Tuning an antibody Fv against a CopG family regulator

The target is a CopG family transcriptional regulator from Cyanobacteriota.

Target sequence: MSTKTDSDSATATATAAATTTTTTKKRKRLNLDLSSEAYALLQKLSDESGKNMADVLRTGLALYGIASEEKEKGRSLSISKDDKVIKDIVLT

Starting Fv, numbered sequentially along each chain: VH: DVQLQESGPGLVKPSQSLSLTCSVTGYSITSRGRWSWIRQFPGNKLEWMGYIASSGRTIFNPSLKSRFSITRDTSKNQFFLKLNSVTTEDTATYYCTRSVSSGFYMDFWGQGTSVTVSS VL: DIQLTQTTSSLSASLGDRVTISCRASQDVDGFLNWYQQKPDGTVKLLIYYSEDLYSGVPSRFTASGSGRDYSLAISNLEQEDIATYFCQQDFSIPYTFGGGTKLEIK

The predicted pose of the binder on its target:
């Protein structure tokens, strides 16, 4: 599935947010192999938001972290409209 | 071998529209990346105006959204700026740029085209 | 909007010197800070991305560092071709913004 058409076509480069609290910035690099579908979604989210791919991934990681923490407390993520839950999101 | 070249009128009257073309060679504007317009005012201040992504999606600097559009012609491998209702404050050198898929640093720039707005 | 301040608007140095150009952001930009060179003819080239990563084809005498709000570009062994204005730019959040530039002259 990885096809070389340009330098960034088959591999996403991401700066993962390993949050550091003692300096103004400390970052680690990850190289990720993503499926074509996952990469296309990442590119779409980046294009639509103006967030770079690393920031999209960081936002997703933060959301996953919140959901995981709340799951340990017996709670879950839900979608609501007008203060009513319309969908529950199951995290596996 | 990616090259970008701006073209268009160098002089535009106030209240009219500014239209510029960026011609891209050596790379398809539909492959990957974001295709931006940047302008540089007298005194060197640079302003990012917005982009059209390879998918055709657009994002604009909020300060320009109501006056500004970016379109493209994929068969000619060109993208365009249209800025309406110009004033002398729109006098600038206009650059077209490409940024990579993973971020918004501009790895290729056109040569720039000077535009003066005056009566 | 995130403001980027390059407090030195111009500097003069001799061939072979090392100079440092500073850029301060109005908030933490988490290393999403880039550097560009604009030649006197208006030609612009990317030098550094992600605060410290050297872009392909850029001479290794260009280096950069920084974190949080404070970033710098260093140029070693100055050459005549380094006469230019240098801009920092943040791509942390929209609108992407630029510093005011630092003009380097070689005497």
């Amino acid at each position: 599935m990885s096809t070389k058409t340009d330098s960034d076509s088959a591999t996403a480069t991401a700066t993962a947010a390993a949050t550091t609290t003692t300096t103004t910035k400390k970052r680690k690099r990850l190289n990720l192999d993503l499926s074509s579908e996952a990469y296309a979604l990442l590119q779409k989210l980046s294009d639509e938001s103006g967030k770079n791919m690393a920031d999209v991934l960081r936002t997703g990681l933060a959301l996953y972290g919140i959901a995981s923490e709340e799951k340990e407390k017996g709670r879950s993520l839900s979608i609501s409209k007008d203060d009513k839950v319309i969908k529950d999101i199951v995290l596996t | 071998d990616v090259q970008l070249q701006e073209s268009g009128p160098g002089l535009v009257k106030p209240s009219q529209s500014l239209s510029l073309t960026c011609s891209v060679t050596g790379y398809s504007i539909t492959s990957r990346g974001r295709w931006s317009w940047i302008r540089q005012f007298p005194g060197n201040k640079l302003e990012w105006m917005g982009y059209i992504a390879s998918s055709g999606r657009t994002i604009f600097n909020p300060s320009l959204k109501s006056r500004f559009s970016i379109t493209r012609d994929t068969s000619k491998n060109q993208f365009f700026l249209k800025l309406n209702s110009v004033t002398t404050e729109d006098t600038a050198t206009y650059y077209c740029t490409r940024s990579v898929s993973s971020g918004f640093y501009m790895d290729f720039w056109g040569q720039g085209t000077s535009v003066t707005v005056s009566s | 909007d995130i403001q980027l301040t390059q407090t030195t608007s111009s500097l003069s140095a001799s061939l072979g010197d090392r100079v440092t150009i500073s850029c301060r952001a109005s908030q933490d930009v988490d290393g999403f800070l880039n550097w560009y060179q604009q030649k006197p003819d208006g030609t612009v080239k990317l030098l550094i991305y992600y605060s410290e990563d050297l872009y392909s084809g850029v001479p290794s005498r260009f280096t950069a560092s920084g974190s949080g709000r404070d970033y710098s570009l260093a140029i070693s062994n100055l050459e005549q071709e380094d006469i230019a204005t240098y801009f920092c730019q943040q791509d942390f959040s929209i609108p992407y913004t630029f510093g005011g530039g630092t003009k380097l002259e070689i005497k």

All structures and binding effects here are computed predictions, not laboratory measurements.

Q: Light-chain Gly31 grazes target Arg27, while light-chain Phe32 rests against target Asn52, Ala54 and Arg58. Will the target be bound less tightly after G31D and F32W?

A: No, more tightly, by prediction, and this variant becomes the baseline. The Fv shifts, its Asp31 forms a salt bridge with target Lys25, and its Trp32 lies against target Asn52. An acid plausibly suits this basic loop, though either replacement could supply the gain.

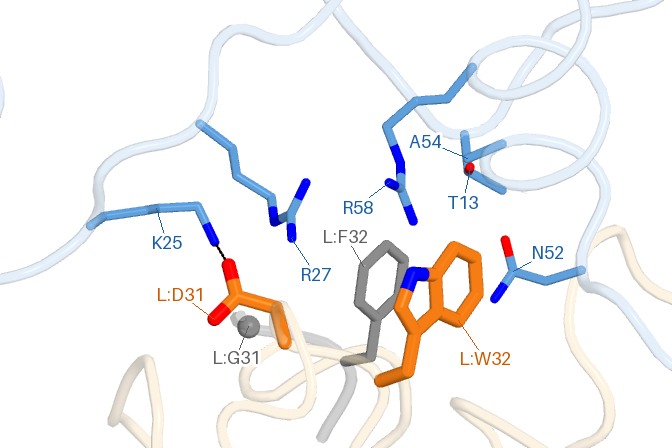
Light-chain G31D and F32W, with old side chains gray, new ones orange, and target residues including Lys25, Arg27 and Asn52 blue. Dashes in these pictures mark polar contacts in a single prediction; only those that persist from model to model count as bonds in the text.

Q: Light-chain Asp30 makes salt bridges with target Arg27 and Arg58. Is binding preserved in the D30F variant?

A: No, predicted binding is greatly reduced, so the baseline stays. No reliable pose emerges, but a bulky, nonpolar ring may fit poorly where an acid sat between two arginines.

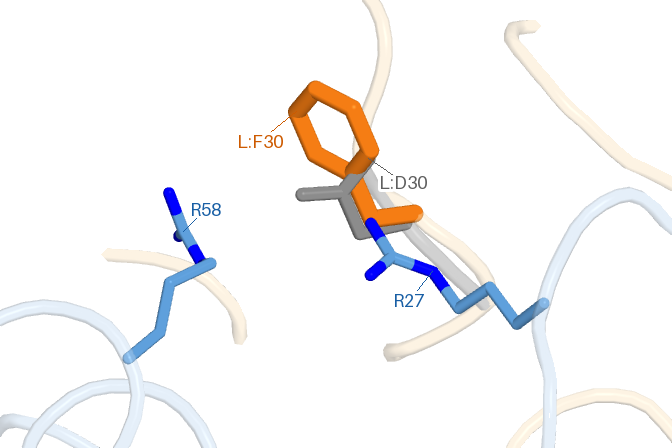
Light-chain D30F, laid onto the earlier pose, with target Arg27 and Arg58.

Q: Heavy-chain Tyr51 hydrogen-bonds to the backbone of target Asp47 and Gly50, and light-chain Asp30 still pairs with both arginines. Do heavy-chain Y51H and light-chain D30E make the binder stick better?

A: No, they make predicted binding worse and are dropped. The pose is too uncertain to interpret. Histidine's shorter reach or glutamate's extra length could be responsible.

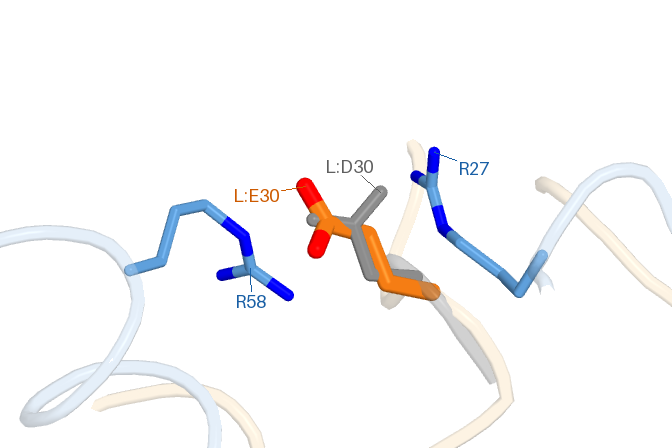
Light-chain D30E with target Arg27 and Arg58.

Q: Heavy-chain Arg32 grazes target Asp6 and Gln43, heavy-chain Ile59 rests on target Glu48 and Ser49, and light-chain Asp91 just reaches target Asn52. Will binding loosen after heavy-chain R32G and I59L plus light-chain D91N?

A: No, it is predicted to tighten, and all three join the baseline. In a shifted pose, heavy-chain Gly32 and Leu59 make little contact, but light-chain Asn91 hydrogen-bonds to target Asn52 through both backbone and side chain. An amide can donate as well as accept hydrogen bonds, which may explain the gain, although D91N is not tested alone.

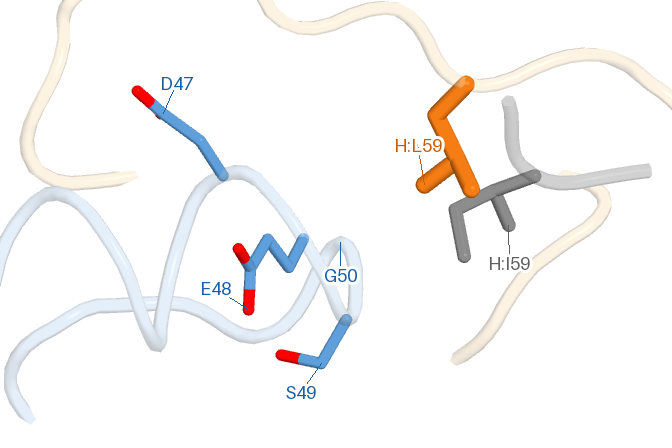
Heavy-chain I59L with target Asp47, Glu48, Ser49 and Gly50.

Q: Heavy-chain Ser54 brushes target Gln43, while light-chain Tyr50 lies against target Arg27 and hydrogen-bonds to target Arg58. Is binding preserved with heavy-chain S54L and light-chain Y50L?

A: No, it is predicted to fall, and neither is kept. Light-chain Leu50 still meets target Arg27 but has no hydroxyl to offer, and heavy-chain Leu54 only grazes target Asp47. The pose moves and light-chain Asn91 loses its bonds to target Asn52, probably part of the cost.

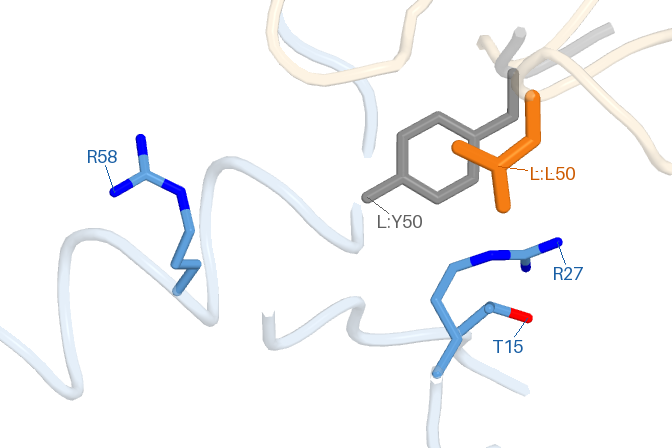
Light-chain Y50L with target Thr15, Arg27 and Arg58.

Q: Light-chain Ser51 lightly touches target Lys25 and Arg27. Does S51R make the binder stick better?

A: No, predicted binding stays roughly where it was, and the baseline stands. The new arginine brings positive charge near target Arg27, which loses its salt bridge to light-chain Asp31. These contacts look unfavorable and do not explain the even result.

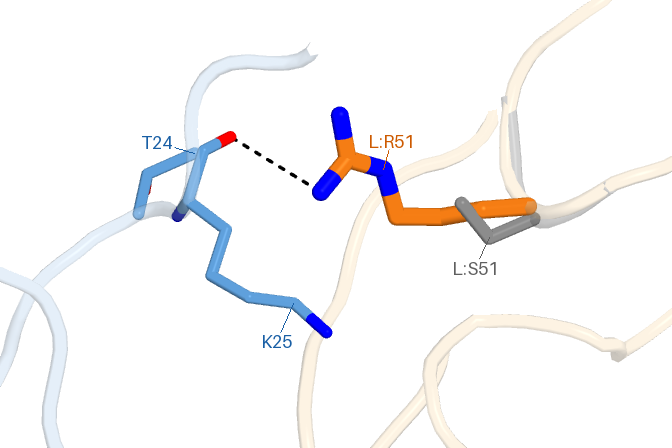
Light-chain S51R with target Thr24 and Lys25, the old binder laid onto the new pose.

Q: Heavy-chain Arg57 lies along target Lys44 and pairs with target Glu48. Light-chain Asp30 pairs with target Arg58 but sits near the like charge of target Asp55. Will the target be held less tightly after heavy-chain R57G and light-chain D30P?

A: No, about equally tightly in the prediction, so the baseline is unchanged. Neither new residue keeps a steady contact. Perhaps these salt bridges add little, or relief from repulsion offsets their loss. That suggests D30F suffers from its bulk more than from the missing charge.

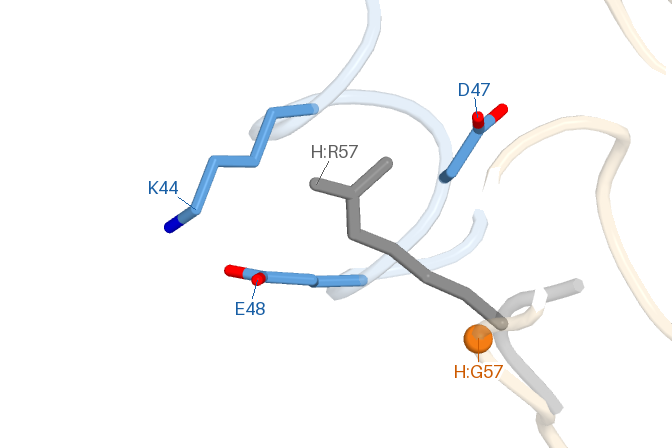
Heavy-chain R57G with target Lys44, Asp47 and Glu48.

Q: Heavy-chain Gly103, in CDR-H3, just reaches target Asn52. Is binding preserved in the G103S variant?

A: Preserved and improved, by prediction, and the serine is carried forward. It too only grazes target Asn52, but heavy-chain Ser55 gains a hydrogen bond and heavy-chain Arg57 a salt bridge, both to target Asp47. Serine is less flexible than glycine and may help indirectly by steadying the loop.

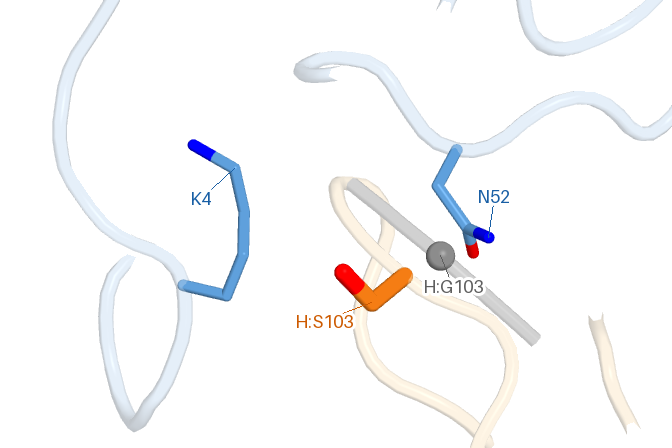
Heavy-chain G103S with target Lys4 and Asn52.

Q: Light-chain Asp31 forms salt bridges with target Lys25 and Arg27, and light-chain Ile94 brushes target Ser49 and Gly50. Do D31G and I94G improve the grip?

A: No, they make predicted binding much worse and are discarded. Neither glycine holds a contact, and the pose shifts. Losing the acid beside the basic loop is a likely cause, though removing the isoleucine may also matter.

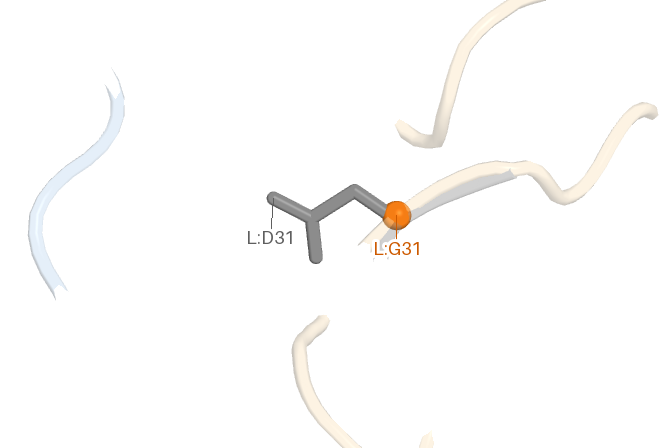
Light-chain D31G, the old binder laid onto the new pose, with no target residue close enough to draw.

Q: Heavy-chain Val100 grazes target Thr5, while heavy-chain Ser102 rests on target Met53 and shares a backbone-to-backbone hydrogen bond with it. Will binding weaken after V100P and S102D?

A: No, it is predicted to strengthen, and both enter the baseline. Heavy-chain Pro100 has no steady contact, and heavy-chain Asp102 keeps the serine's contacts. Nearby, heavy-chain Phe104 now settles against target Gly50, Lys51 and Asn52, so the pair may work by shaping CDR-H3.

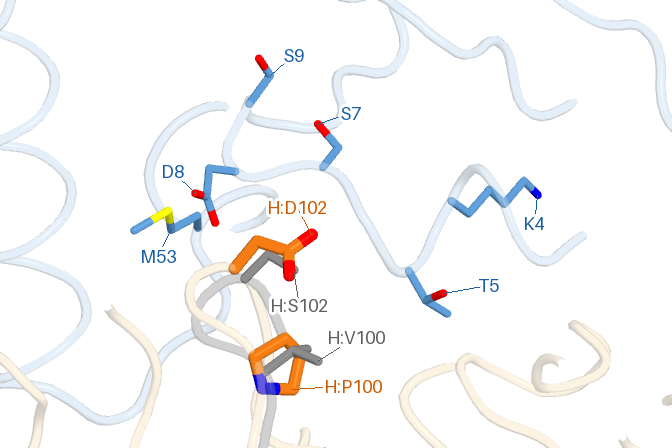
Heavy-chain V100P and S102D with target residues including Lys4, Thr5 and Met53.

Q: Heavy-chain Tyr105 makes no lasting contact with the target. Is binding preserved in the Y105Q variant?

A: Yes, predicted binding is essentially preserved, and the baseline keeps tyrosine. Glutamine makes no lasting contact either, which probably explains why the replacement matters so little.

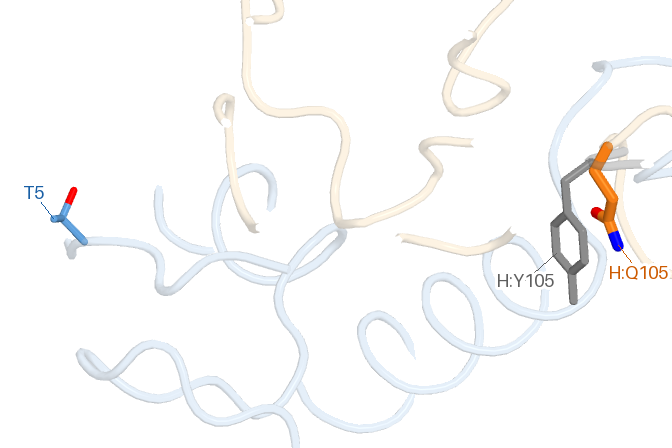
Heavy-chain Y105Q with target Thr5.

Q: Heavy-chain Arg34 hydrogen-bonds to target Ser46 and forms a salt bridge with target Asp47. Does R34K make the binder stick better?

A: No, computed binding stays about level, and arginine remains. Lysine keeps the charge but only brushes those two residues. A positive charge near this acidic patch may be enough without arginine's exact geometry.

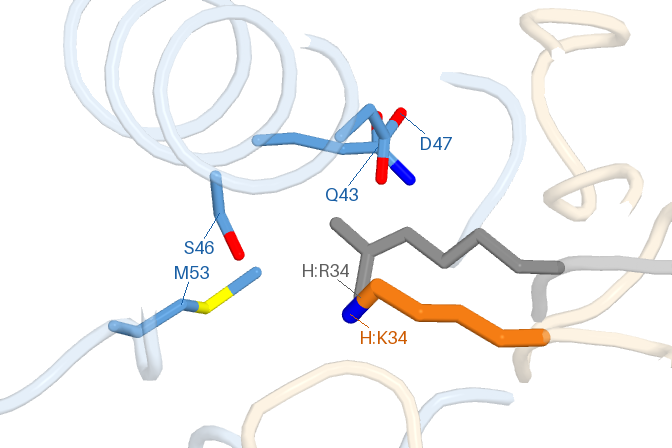
Heavy-chain R34K with target Gln43, Ser46, Asp47 and Met53.

Q: Heavy-chain Phe104 covers target Gly50 to Asn52, light-chain Ser51 grazes target Lys25 and Arg27, and light-chain Asn91 hydrogen-bonds to target Asn52. Will the target be bound less tightly after heavy-chain F104W with light-chain S51V and N91G?

A: Yes, far less tightly in the prediction, so none is kept. The pose shifts, the tryptophan only skims target Asn52, and both light-chain positions lose contact. Heavy-chain Ser103 also loses a hydrogen bond it makes to target Asn52 in the baseline. Disruption around that asparagine is the likely cause, though no single replacement can be blamed.

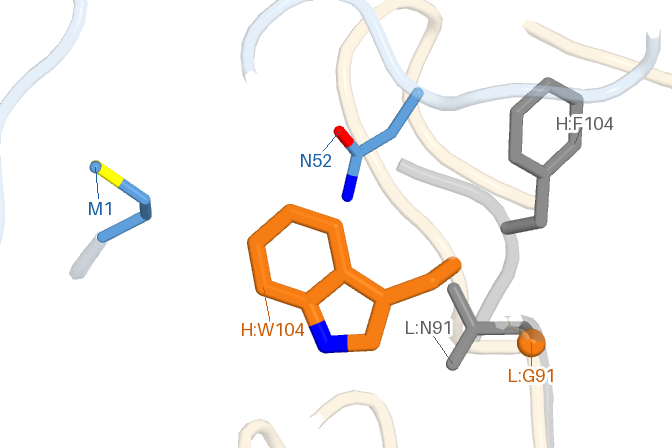
Heavy-chain F104W and light-chain N91G with target Met1 and Asn52, the old binder laid onto the new pose.

Q: Heavy-chain Leu59, Asp102 and Ser103 contact target Ser49, Met53 and Asn52, respectively. Is binding preserved when L59I, D102S and S103G restore the starting residues?

A: No, predicted binding drops sharply, and the baseline holds. Heavy-chain Ile59 lies against target Glu48 and Ser49, heavy-chain Ser102 keeps only the backbone bond to target Met53, and heavy-chain Gly103 loses the hydrogen bond to target Asn52. Hydrogen bonds from CDR-H2 to target Gln43 and Asp47 also disappear. This fits the earlier benefit of G103S, though all three replacements may contribute.

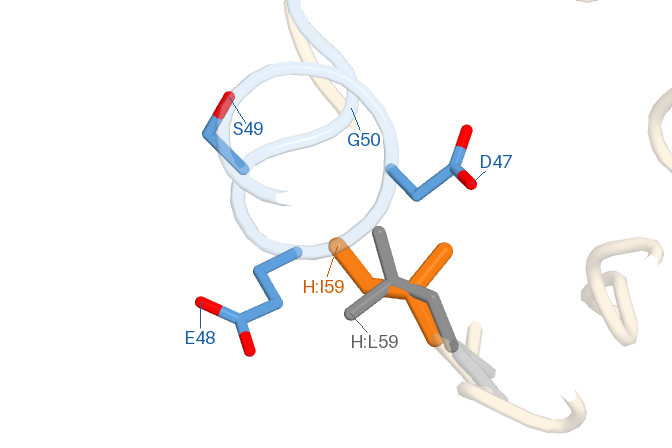
Heavy-chain L59I with target Asp47, Glu48, Ser49 and Gly50.

Q: Heavy-chain Tyr51 hydrogen-bonds to the backbone of target Asp47. Does Y51F make the binder stick better?

A: No, predicted binding hardly moves, and tyrosine stays. Phenylalanine lacks the hydroxyl but rests against target Asp47, suggesting that the ring is sufficient here.

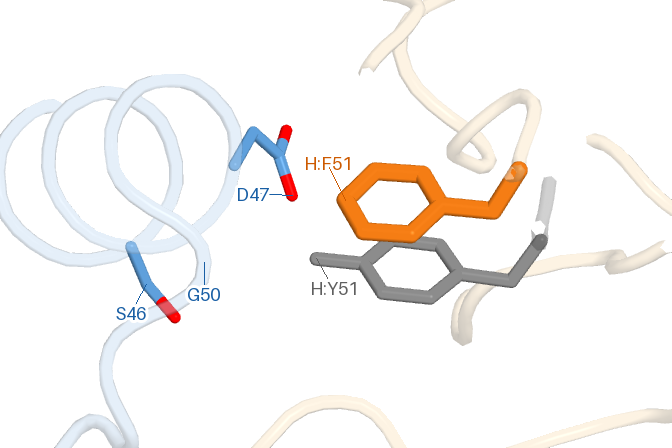
Heavy-chain Y51F with target Ser46, Asp47 and Gly50.

The best design carries heavy-chain R32G, I59L, V100P, S102D and G103S with light-chain G31D, F32W and D91N. It is predicted to bind far better than the start, with moderate confidence in the modelled interface.

Final sequence: VH: DVQLQESGPGLVKPSQSLSLTCSVTGYSITSGGRWSWIRQFPGNKLEWMGYIASSGRTLFNPSLKSRFSITRDTSKNQFFLKLNSVTTEDTATYYCTRSPSDSFYMDFWGQGTSVTVSS VL: DIQLTQTTSSLSASLGDRVTISCRASQDVDDWLNWYQQKPDGTVKLLIYYSEDLYSGVPSRFTASGSGRDYSLAISNLEQEDIATYFCQQNFSIPYTFGGGTKLEIK

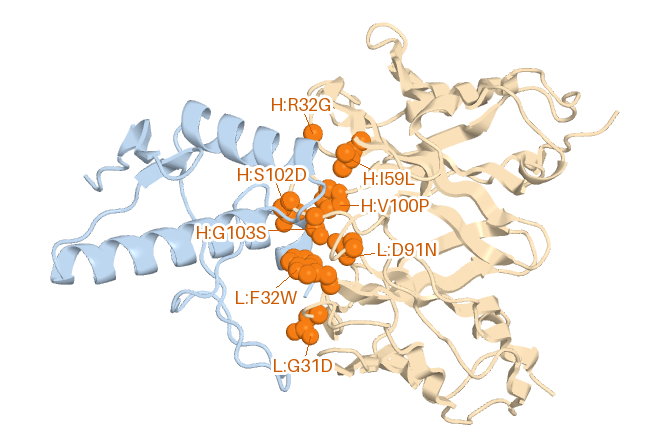
The final complex, with the target pale blue, the binder pale orange, and side chains that differ from the start as orange spheres.

The predictions favor a binder that surrounds target Asn52 and its loop. That means an amide at light-chain 91 and serine at heavy-chain 103 for hydrogen bonds, with the rings of heavy-chain Phe104 and light-chain Trp32 alongside. Heavy-chain Pro100 and Asp102 appear to support this arrangement, the latter holding target Met53 through its backbone. Among the gains, only G103S is shown to help on its own.

On either side, the favored designs match the target's charges. Light-chain Asp31, Glu52 and Asp53 face the basic loop bearing target Lys25 and Arg27, and light-chain Tyr50 reaches target Arg27 and Arg58. Heavy-chain Arg34 and Arg57 and the CDR-H2 serines meet the helix bearing target Asp47 and Glu48. That side looks more forgiving, tolerating lysine at heavy-chain 34 or phenylalanine at heavy-chain 51.

The predictions argue against a bulky ring at light-chain 30. With less certainty, because these replacements come in groups, they also discourage glycine at light-chain 31, 91 or 94, leucine at light-chain 50 or heavy-chain 54, and a larger ring at heavy-chain 104.